# Side-chain swaps in an antibody Fv against a Bacteroidota adhesin

The target is an auto-transporter adhesin head GIN domain-containing protein from Bacteroidota, possibly just one domain of it.

Target sequence: MVVTTANIMLLASQGTNLVIDAETKSTAELINIAGAVGIAEGHLTIKNCGKKQFADLLSIKTVYPKNITFDFTEIKV

Starting Fv: VH: EVQLVESGGGLVQPGGSLRLSCAASGYTNLNSYSHWVRQAPGKGLEWVARVYPSDGSTSYNQKFKGRFTLSVDNSKNTAYLQMNSLRAEDTAVYYCARARTLWWGQGTLVTVSS VL: DIQMTQSPSSLSASVGDRVTITCRSSQSLDDIEVRNELHWYQQKPGKAPKLLIYTISLLNSGVPSRFSGSGSGTDFTLTISSLQPEDFATYFCSQQTDYSQTFGQGTKVEIK

Computed backbone of the complex, before any changes:
Amino acid sequence: MVVTTANIMLLASQGTNLVIDAETKSTAELINIAGAVGIAEGHLTIKNCGKKQFADLLSIKTVYPKNITFDFTEIKV
Amino acid sequence: EVQLVESGGGLVQPGGSLRLSCAASGYTNLNSYSHWVRQAPGKGLEWVARVYPSDGSTSYNQKFKGRFTLSVDNSKNTAYLQMNSLRAEDTAVYYCARARTLWWGQGTLVTVSS
Amino acid sequence: DIQMTQSPSSLSASVGDRVTITCRSSQSLDDIEVRNELHWYQQKPGKAPKLLIYTISLLNSGVPSRFSGSGSGTDFTLTISSLQPEDFATYFCSQQTDYSQTFGQGTKVEIK
């Protein structure tokens, strides 16, 4: 089971680079994680994005686009 | 968690020099900016400079061009502000800050007076 | 570079009041990369500033939901929906680019 979003954001607040499974988080949670990572100038890689709507990915990207990677290399439909 | 501790402030005569230090602990990311921001007594915040520790690149507030030099020692997780040719108007609390000014130290007072 | 002007410079308020502070930039911040670097800070006497809100409206970790931010273009607002005793402080806005950072002059919120 993935650790809580609150614990992830605590790690982000320390400048930690994170890899997050998109299937375990809502879009709102991913936006919050992206913000917490970005303000601390960490890097967020989001895996398994295939089930998110494109508009949701855009919302996540616009927070701090230079600090985010979407990983499409493991997509399964 | 993340702590930033400034040191090196004090009383100095006009024309003098000081080197301020900012030691970071609990922080694991060297790919974030290190900033200096100052606040004169009773006044607002004024950005001084920043450095990117991983490549040493710097940006300065033009007001301080040529007098202040920002550097880093990554082995000590410490940033330095070398201040030369100090003037009375440089009297302020000097804060260090990291990342997009997310984390702040407690500040160190520099007083420039005869 | 971009100047930030806050209003009011100071205000007096009671616990439970709704407080609104505005910050105006000298240039439009409509470019998404510039807009995302608009932040609000809280500073208590004798203490360093503390990041409150970043990217106009995102709350920093541990910041209560009574704080909110909004705005676009040149006009940005910090709102405290129900003022608490710990909220009496000075508030600053800032913006930063790749090359510089500027702060508003501050807004002091005092107990009435």
């Amino acid at each position: 089971m993935v650790v809580t979003t609150a614990n992830i954001m605590l790690l982000a607040s320390q400048g930690t680079n994170l890899v997050i499974d998109a299937e375990t988080k809502s879009t709102a949670e991913l936006i919050n994680i992206a913000g917490a990572v970005g303000i601390a100038e960490g890097h967020l890689t989001i895996k398994n994005c295939g089930k998110k709507q494109f508009a949701d990915l855009l919302s996540i990207k616009t927070v701090y686009p230079k600090n985010i990677t979407f990983d499409f290399t493991e997509i399964k439909v | 968690e993340v702590q930033l501790v400034e040191s090196g402030g004090g009383l100095v005569q006009p024309g003098g020099s000081l080197r301020l230090s900012c030691a970071a602990s609990g922080y694991t990311n060297l790919n974030s900016y290190s900033h200096w921001v100052r606040q004169a007594p009773g006044k607002g915040l004024e950005w001084v400079a920043r450095v990117y520790p991983s490549d040493g690149s710097t940006s300065y507030n033009q007001k301080f061009k040529g007098r202040f030099t920002l550097s880093v020692d990554n082995s000590k997780n410490t940033a330095y502000l070398q201040m030369n040719s100090l003037r009375a108007e440089d009297t302020a609390v000097y804060y260090c800050a990291r990342a997009r000014t997310l984390w702040w130290g407690q500040g160190t007072l520099v007083t420039v007076s005869s | 570079d971009i100047q930030m002007t806050q209003s009011p410079s100071s205000l007096s308020a009671s616990v439970g009041d709704r407080v609104t502070i505005t910050c105006r930039s000298s240039q439009s911040l409509d470019d998404i990369e510039v807009r995302n670097e608009l932040h609000w800070y809280q500073q208590k006497p004798g203490k360093a500033p503390k990041l409150l809100i970043y990217t106009i409206s995102l709350l920093n970790s541990g910041v209560p939901s009574r704080f909110s931010g909004s705005g676009s273009g040149t006009d940005f607002t910090l709102t405290i929906s129900s003022l608490q005793p710990e909220d009496f402080a000075t508030y600053f806005c800032s913006q930063q680019t790749d090359y510089s950072q500027t702060f508003g002059q501050g807004t002091k919120v005092e107990i009435k």

Numbering runs sequentially along each chain, not by an antibody scheme. All structures and binding effects here are computed, and experiments would be needed to confirm them.

The starting design sits over the target's helical Gly35–Ala40 stretch and neighboring loops. Heavy-chain CDR-H3 covers target Ile39 and Ala40, while CDR-H1 reaches target Gly15 and Glu41. The light chain meets target Gly35, Ile39 and the Thr62–Lys66 segment. Each variant is compared with the parent, the best design so far.

## 1. Light-chain Y54P

Framework Tyr54 hydrogen-bonds to the backbone of target Gly35 and Ala36 and lies against Gly35, Ile39 and Tyr64. For Y54P, the model expects binding to hold, and the parent stays.

Proline keeps only the contact with target Ile39. The tyrosine's other interactions appear dispensable in this background.

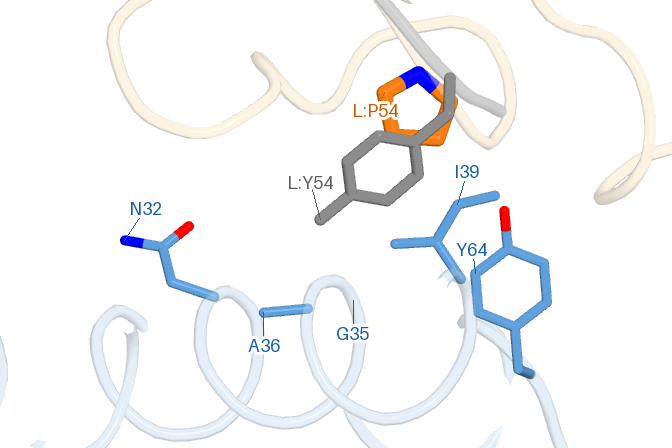
Light-chain Y54P near target Gly35, Ala36, Ile39 and Tyr64, with the old side chain gray, the new one orange and target residues blue. These views use one predicted model apiece and draw its polar contacts as dashes; the text follows the consensus of the predictions, so the two can differ.

## 2. Heavy-chain R100L

Arg100 in CDR-H3 hydrogen-bonds to target Asn67 and the Gly38 backbone, pairs backbone to backbone with Ile39, and rests against Ile39, Glu41 and Tyr64. Under R100L, predicted affinity moves downward, so arginine stays.

The variant cannot be placed reliably on the target. Leucine lacks arginine's reach and side-chain hydrogen-bond donors, which may be what anchors the loop.

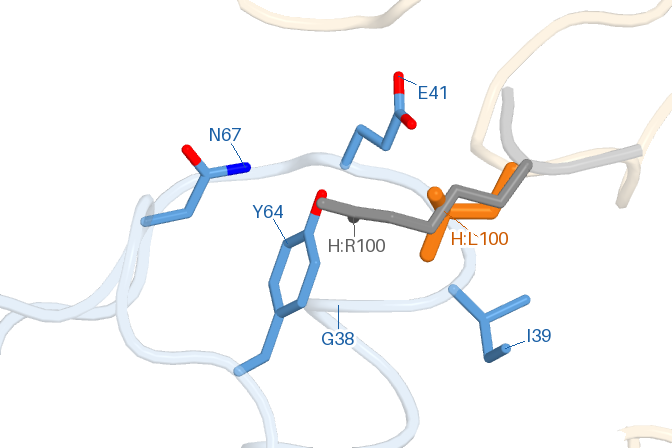
Heavy-chain R100L with target Gly38, Ile39, Glu41, Tyr64 and Asn67.

## 3. Heavy-chain G26N + light-chain T55I

Heavy-chain Gly26 in CDR-H1 has no consistent target contact, and light-chain Thr55 in CDR-L2 only grazes target Val63 and Tyr64. With both swaps in place, the binder is predicted to outbind the parent by a wide margin, and it becomes the new parent.

Ile55 now sits against target Tyr64, while Asn26 finds no lasting partner. A larger nonpolar side chain plausibly suits the aromatic ring, but this variant cannot separate the two swaps.

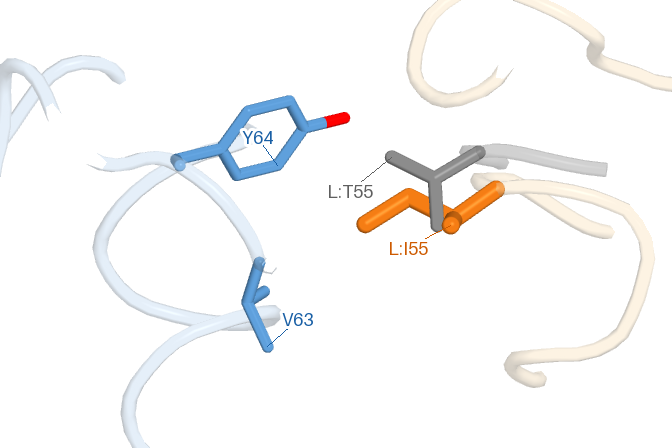
Light-chain T55I with target Val63 and Tyr64.

## 4. Heavy-chain P53I

Pro53 in CDR-H2 makes no regular contact with the target. The P53I change increases computed affinity and is carried forward.

Ile53 is also off the interface. Elsewhere on the heavy chain, Val2 meets target Gln14, Asn29 meets target Gly15, and Trp103 trades contact with target Gln14 and Ala40 for a hydrogen bond to the Ser13 backbone. The effect seems indirect, perhaps through a reseating of the loops.

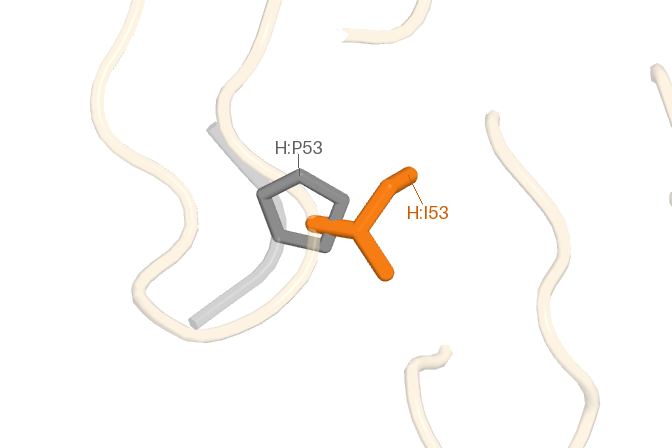
Heavy-chain P53I, with the old binder laid onto the new pose and no target residue close enough to draw.

## 5. Heavy-chain N26G + N29P

In CDR-H1, Asn26 brushes target Gln14, while Asn29 contacts target Gly15 and hydrogen-bonds to the Glu41 backbone. Prediction for N26G + N29P: much weaker binding. Neither swap is kept.

Gly26 still skims target Gln14, but Pro29 loses the hydrogen bond and hardly reaches target Gly15. Light-chain Glu37 also leaves target Tyr64. The missing donor or a stiffened loop could be responsible, though neither swap is isolated.

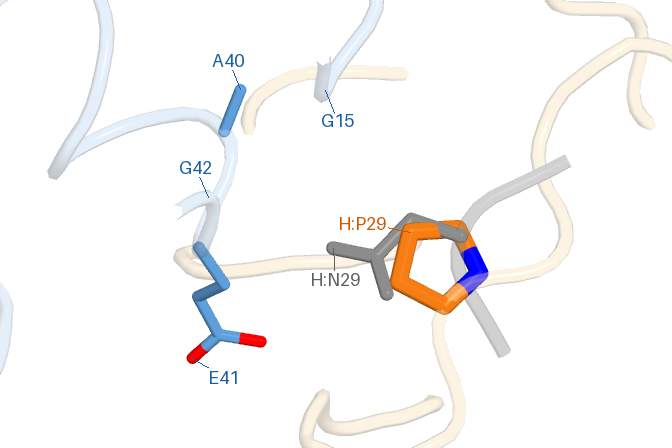
Heavy-chain N29P with target Gly15, Ala40, Glu41 and Gly42.

## 6. Light-chain V34D

Val34 in CDR-L1 has no stable contact with the target. In the event of V34D, modelled affinity stays about where it is, and the parent stands.

Aspartate finds no partner either, so its charge probably faces solvent.

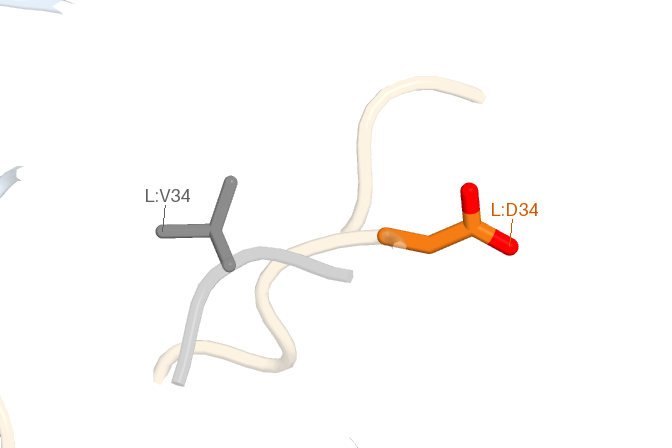
Light-chain V34D, with the old binder laid onto the new pose and no target residue within drawing range.

## 7. Light-chain V34R

The same uncontacted Val34 now takes a long, positive side chain. For V34R, the model expects little change in binding, and valine remains.

Arginine forms no lasting target contact. Tolerance of both charges suggests that this position contributes little.

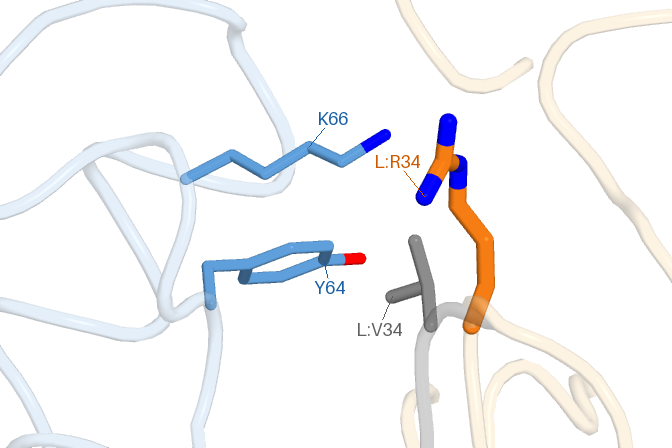
Light-chain V34R with target Tyr64 and Lys66.

## 8. Heavy-chain L102F

Leu102 in CDR-H3 nestles against target Ser13, Ile39 and Ala40. Under L102F, predicted affinity drops sharply, so the swap is discarded.

Phenylalanine touches the same residues, but light-chain Glu37 and Tyr54 lose their respective hydrogen bonds to target Tyr64 and the Gly35 backbone. The bulkier ring may fit poorly and shift the Fv.

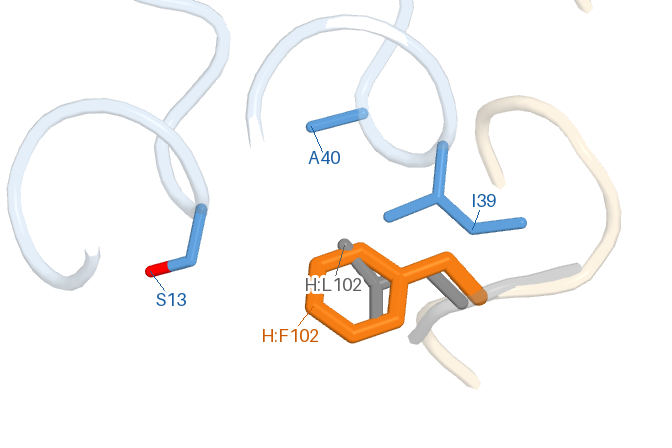
Heavy-chain L102F with target Ser13, Ile39 and Ala40.

## 9. Light-chain I55T

Ile55 lies against target Tyr64, and this swap restores the starting threonine. With I55T in place, the binder is predicted to underperform the parent, so isoleucine stays.

Threonine still reaches target Tyr64, but light-chain Glu37 loses that residue, and CDR-L1 gains contacts with target Thr62 and Lys66. This single reversal supports a contribution from Ile55, probably through its larger nonpolar surface.

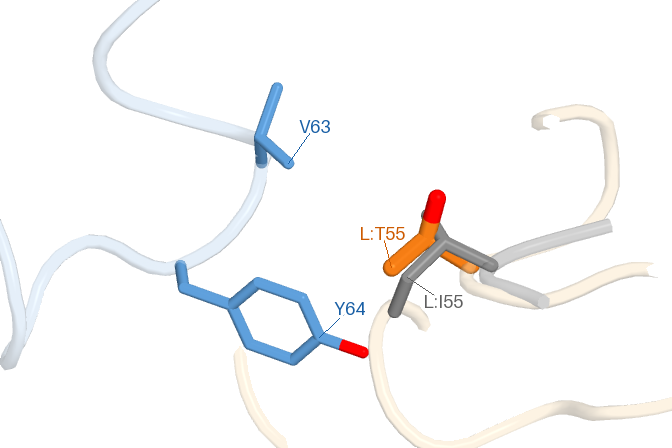
Light-chain I55T with target Val63 and Tyr64.

## 10. Light-chain E37D

Glu37 in CDR-L1 leans on target Tyr64 and hydrogen-bonds to it. The E37D change raises computed affinity, and this variant becomes the parent.

The shorter aspartate gives up the hydrogen bond and only skims target Tyr64, while light-chain Ile55 gains contact with target Val63. Shortening the acid may let that nonpolar patch settle closer. A lost hydrogen bond alone is thus a poor guide to outcome.

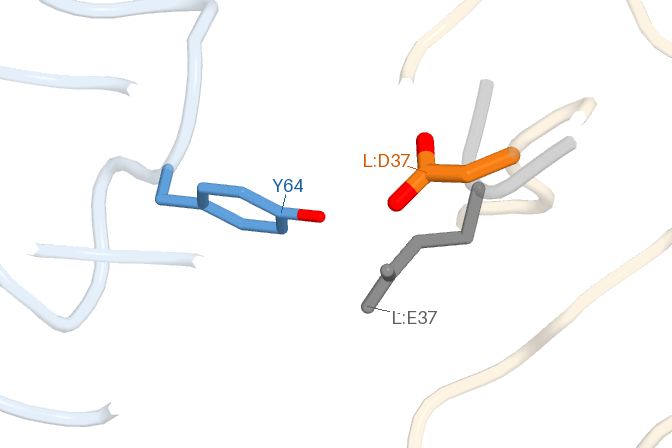
Light-chain E37D with target Tyr64.

## 11. Heavy-chain A99Y

Ala99 in CDR-H3 fits against target Ala40 and Glu41. Prediction for A99Y: greatly weakened binding. Alanine is retained.

Tyrosine keeps those contacts, reaches target Gln14 and Gly15, and hydrogen-bonds to the Gln14 backbone. However, heavy-chain Tyr27 loses both residues and its hydrogen bond to the target Ala40 backbone. The new ring likely crowds out a useful neighbor.

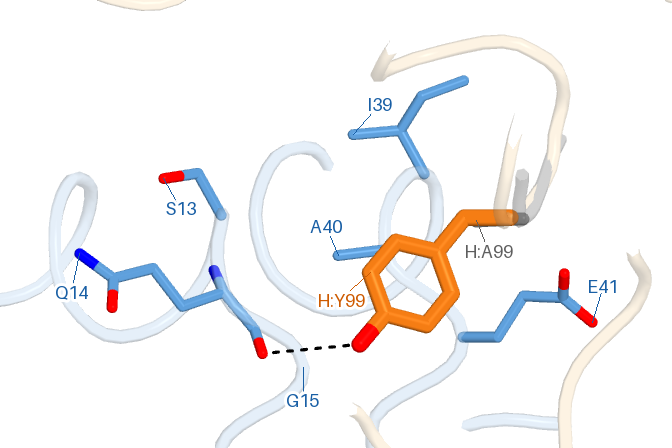
Heavy-chain A99Y with target Ser13, Gln14, Gly15, Ile39, Ala40 and Glu41.

## 12. Heavy-chain W103K

Trp103 at the end of CDR-H3 rests on target Ser13 and hydrogen-bonds to its backbone. In the event of W103K, modelled affinity decreases steeply, and the parent stands.

Lysine scarcely reaches target Ser13, and heavy-chain Leu102 loses it too. A flexible, charged chain probably cannot replace a rigid indole that both donates a hydrogen bond and supports the loop.

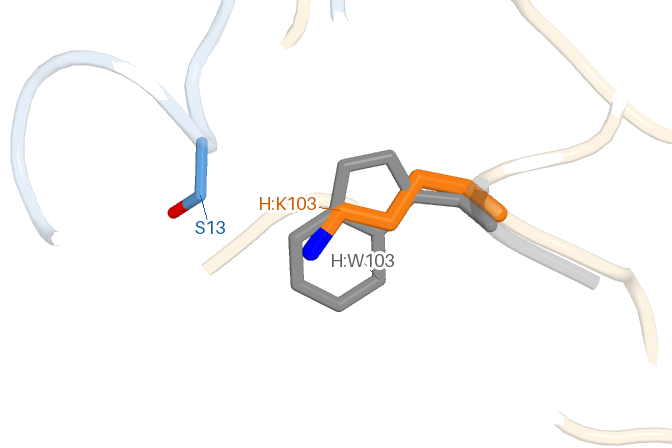
Heavy-chain W103K with target Ser13.

## 13. Heavy-chain R100F

Arg100 still links target Gly38, Ile39 and Asn67 through hydrogen bonds and lies along Glu41 and Tyr64. For R100F, the model expects binding to fall a long way, so the swap is dropped.

No trustworthy pose emerges. As with leucine, nonpolar bulk seems unable to stand in for the guanidinium group.

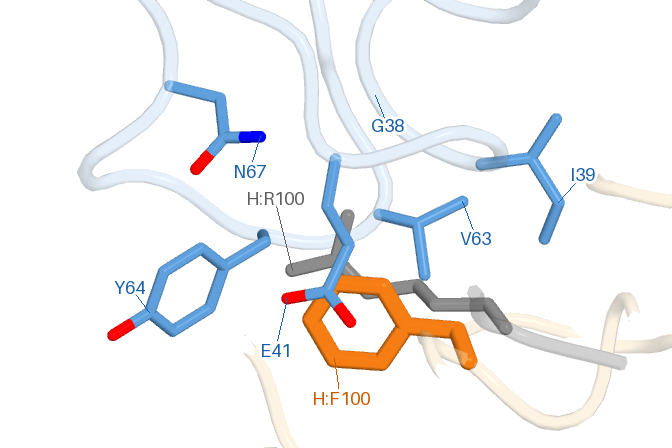
Heavy-chain R100F with target Gly38, Ile39, Glu41, Val63, Tyr64 and Asn67.

## 14. Light-chain L58E

Leu58 in CDR-L2 lightly brushes target Ile31, Asn32, Gly35 and Val63. Under L58E, predicted affinity declines, and leucine stays.

Glutamate retains only faint contact with target Asn32. Across the interface, heavy-chain Leu102 loses target Ser13, as does the Trp103 hydrogen bond. A charge may be unwelcome beside this largely nonpolar edge.

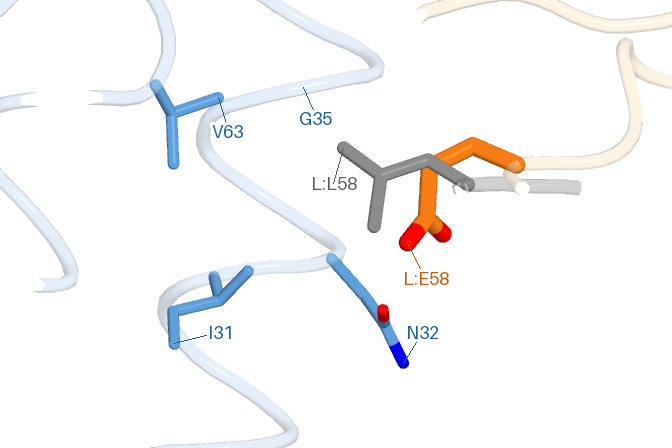
Light-chain L58E with target Ile31, Asn32, Gly35 and Val63.

## 15. Heavy-chain N29E

Asn29 hydrogen-bonds to the backbone of target Glu41. With N29E in place, the binder is predicted to fall short of the parent, which stays.

The hydrogen bond disappears, and heavy-chain Val2 and Tyr27 lose target Gln14. Like proline, glutamate lacks asparagine's side-chain donor, and it may also be repelled by target Glu41.

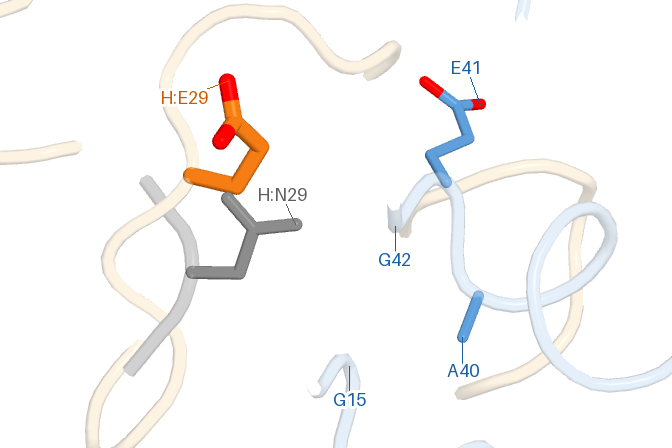
Heavy-chain N29E with target Gly15, Ala40, Glu41 and Gly42.

## 16. Heavy-chain L102P

Leu102 spans target Ser13, Ile39 and Ala40. The L102P change lowers computed affinity and is not kept.

Proline reaches only target Ile39, and heavy-chain Trp103 loses its hydrogen bond to target Ser13. Together with the phenylalanine result, this suggests a site matched to leucine's size and shape.

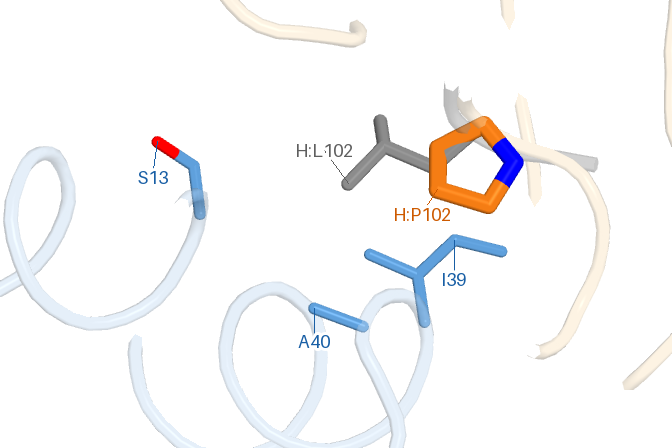
Heavy-chain L102P with target Ser13, Ile39 and Ala40.

## 17. Heavy-chain A99G + R100Y

Ala99 contacts target Ala40 and Glu41, while Arg100 holds its network around target Gly38, Ile39 and Asn67. Prediction for A99G + R100Y: far weaker binding. The parent is unchanged.

The modelled pose is too uncertain to read contacts from. Losing arginine could be enough, given its other replacements, but glycine's share is unknown.

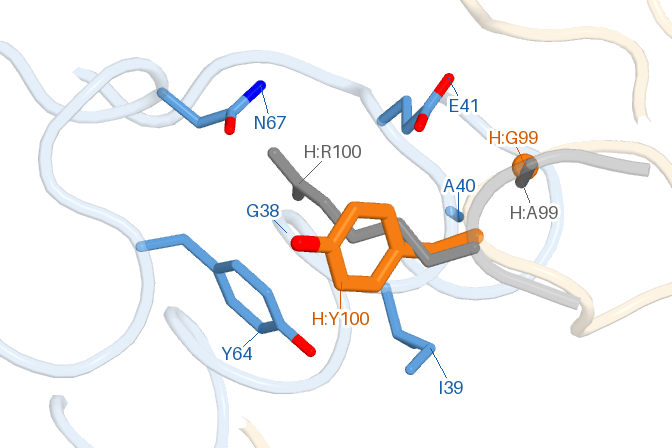
Heavy-chain A99G + R100Y with target Gly38, Ile39, Ala40, Glu41, Tyr64 and Asn67.

## 18. Heavy-chain S32G

Ser32 in CDR-H1 sits against target Glu41. In the event of S32G, affinity is expected to decrease, so serine stays.

Glycine makes only marginal contact with target Glu41, and heavy-chain Tyr27 slips from target Gln14 and Gly15. Removing the side chain may loosen the whole loop.

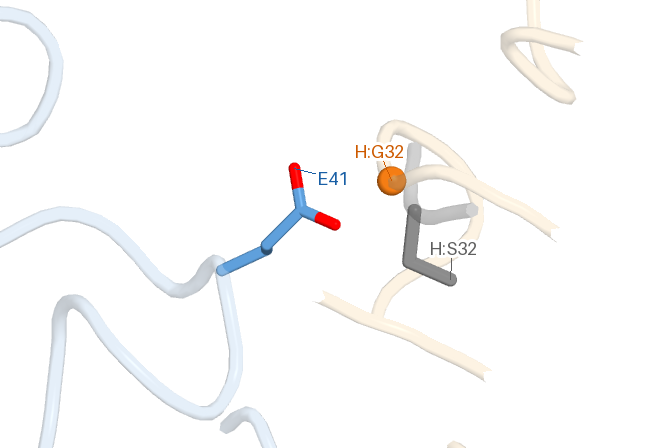
Heavy-chain S32G with target Glu41.

## The final design

The best design is variant 10, carrying heavy-chain G26N + P53I and light-chain E37D + T55I. It is predicted to bind far better than the start, with a confidently modelled interface.

Final Fv: VH: EVQLVESGGGLVQPGGSLRLSCAASNYTNLNSYSHWVRQAPGKGLEWVARVYISDGSTSYNQKFKGRFTLSVDNSKNTAYLQMNSLRAEDTAVYYCARARTLWWGQGTLVTVSS VL: DIQMTQSPSSLSASVGDRVTITCRSSQSLDDIEVRNDLHWYQQKPGKAPKLLIYIISLLNSGVPSRFSGSGSGTDFTLTISSLQPEDFATYFCSQQTDYSQTFGQGTKVEIK

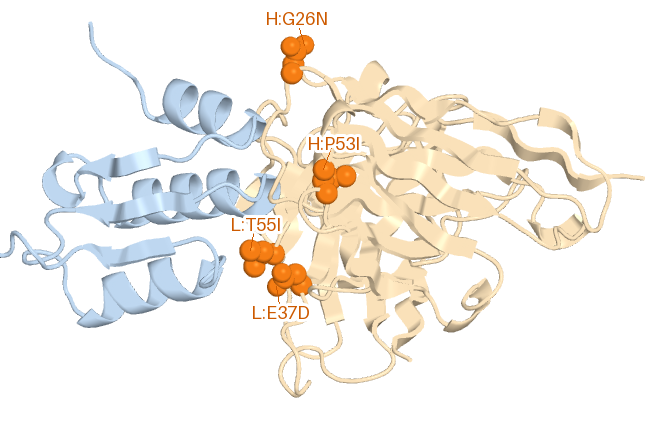
The whole final complex, with the target pale blue, the binder pale orange and side chains that differ from the start as orange spheres.

## What the predictions favor

The predictions favor an intact heavy-chain CDR-H3 over target Ile39 and Ala40: small Ala99, long hydrogen-bonding Arg100, medium-sized aliphatic Leu102, and Trp103 against target Ser13. In CDR-H1, they favor Asn29 and Ser32 at target Glu41, with room for Tyr27 beside target Gln14 and Gly15. Heavy-chain Ile53 appears to help indirectly, while the role of Asn26 remains unresolved.

On the light chain, they favor nonpolar Ile55 against target Val63 and Tyr64, the shorter acid at position 37, and leucine at 58. Position 34 tolerates either charge, and Tyr54 tolerates proline in the starting background. Light-chain Arg35 hydrogen-bonds to the backbone of target Thr62 and Val63, and light-chain Asp98 forms a salt bridge with target Lys66, but neither is tested by a swap.

The changes to avoid are replacing heavy-chain Arg100 or Trp103, putting aromatic bulk at heavy-chain 99 or 102, proline at heavy-chain 102 or glycine at heavy-chain 32, and placing glutamate at heavy-chain 29 or light-chain 58. On this target, preserving the fit of neighboring residues appears to matter more than adding contacts.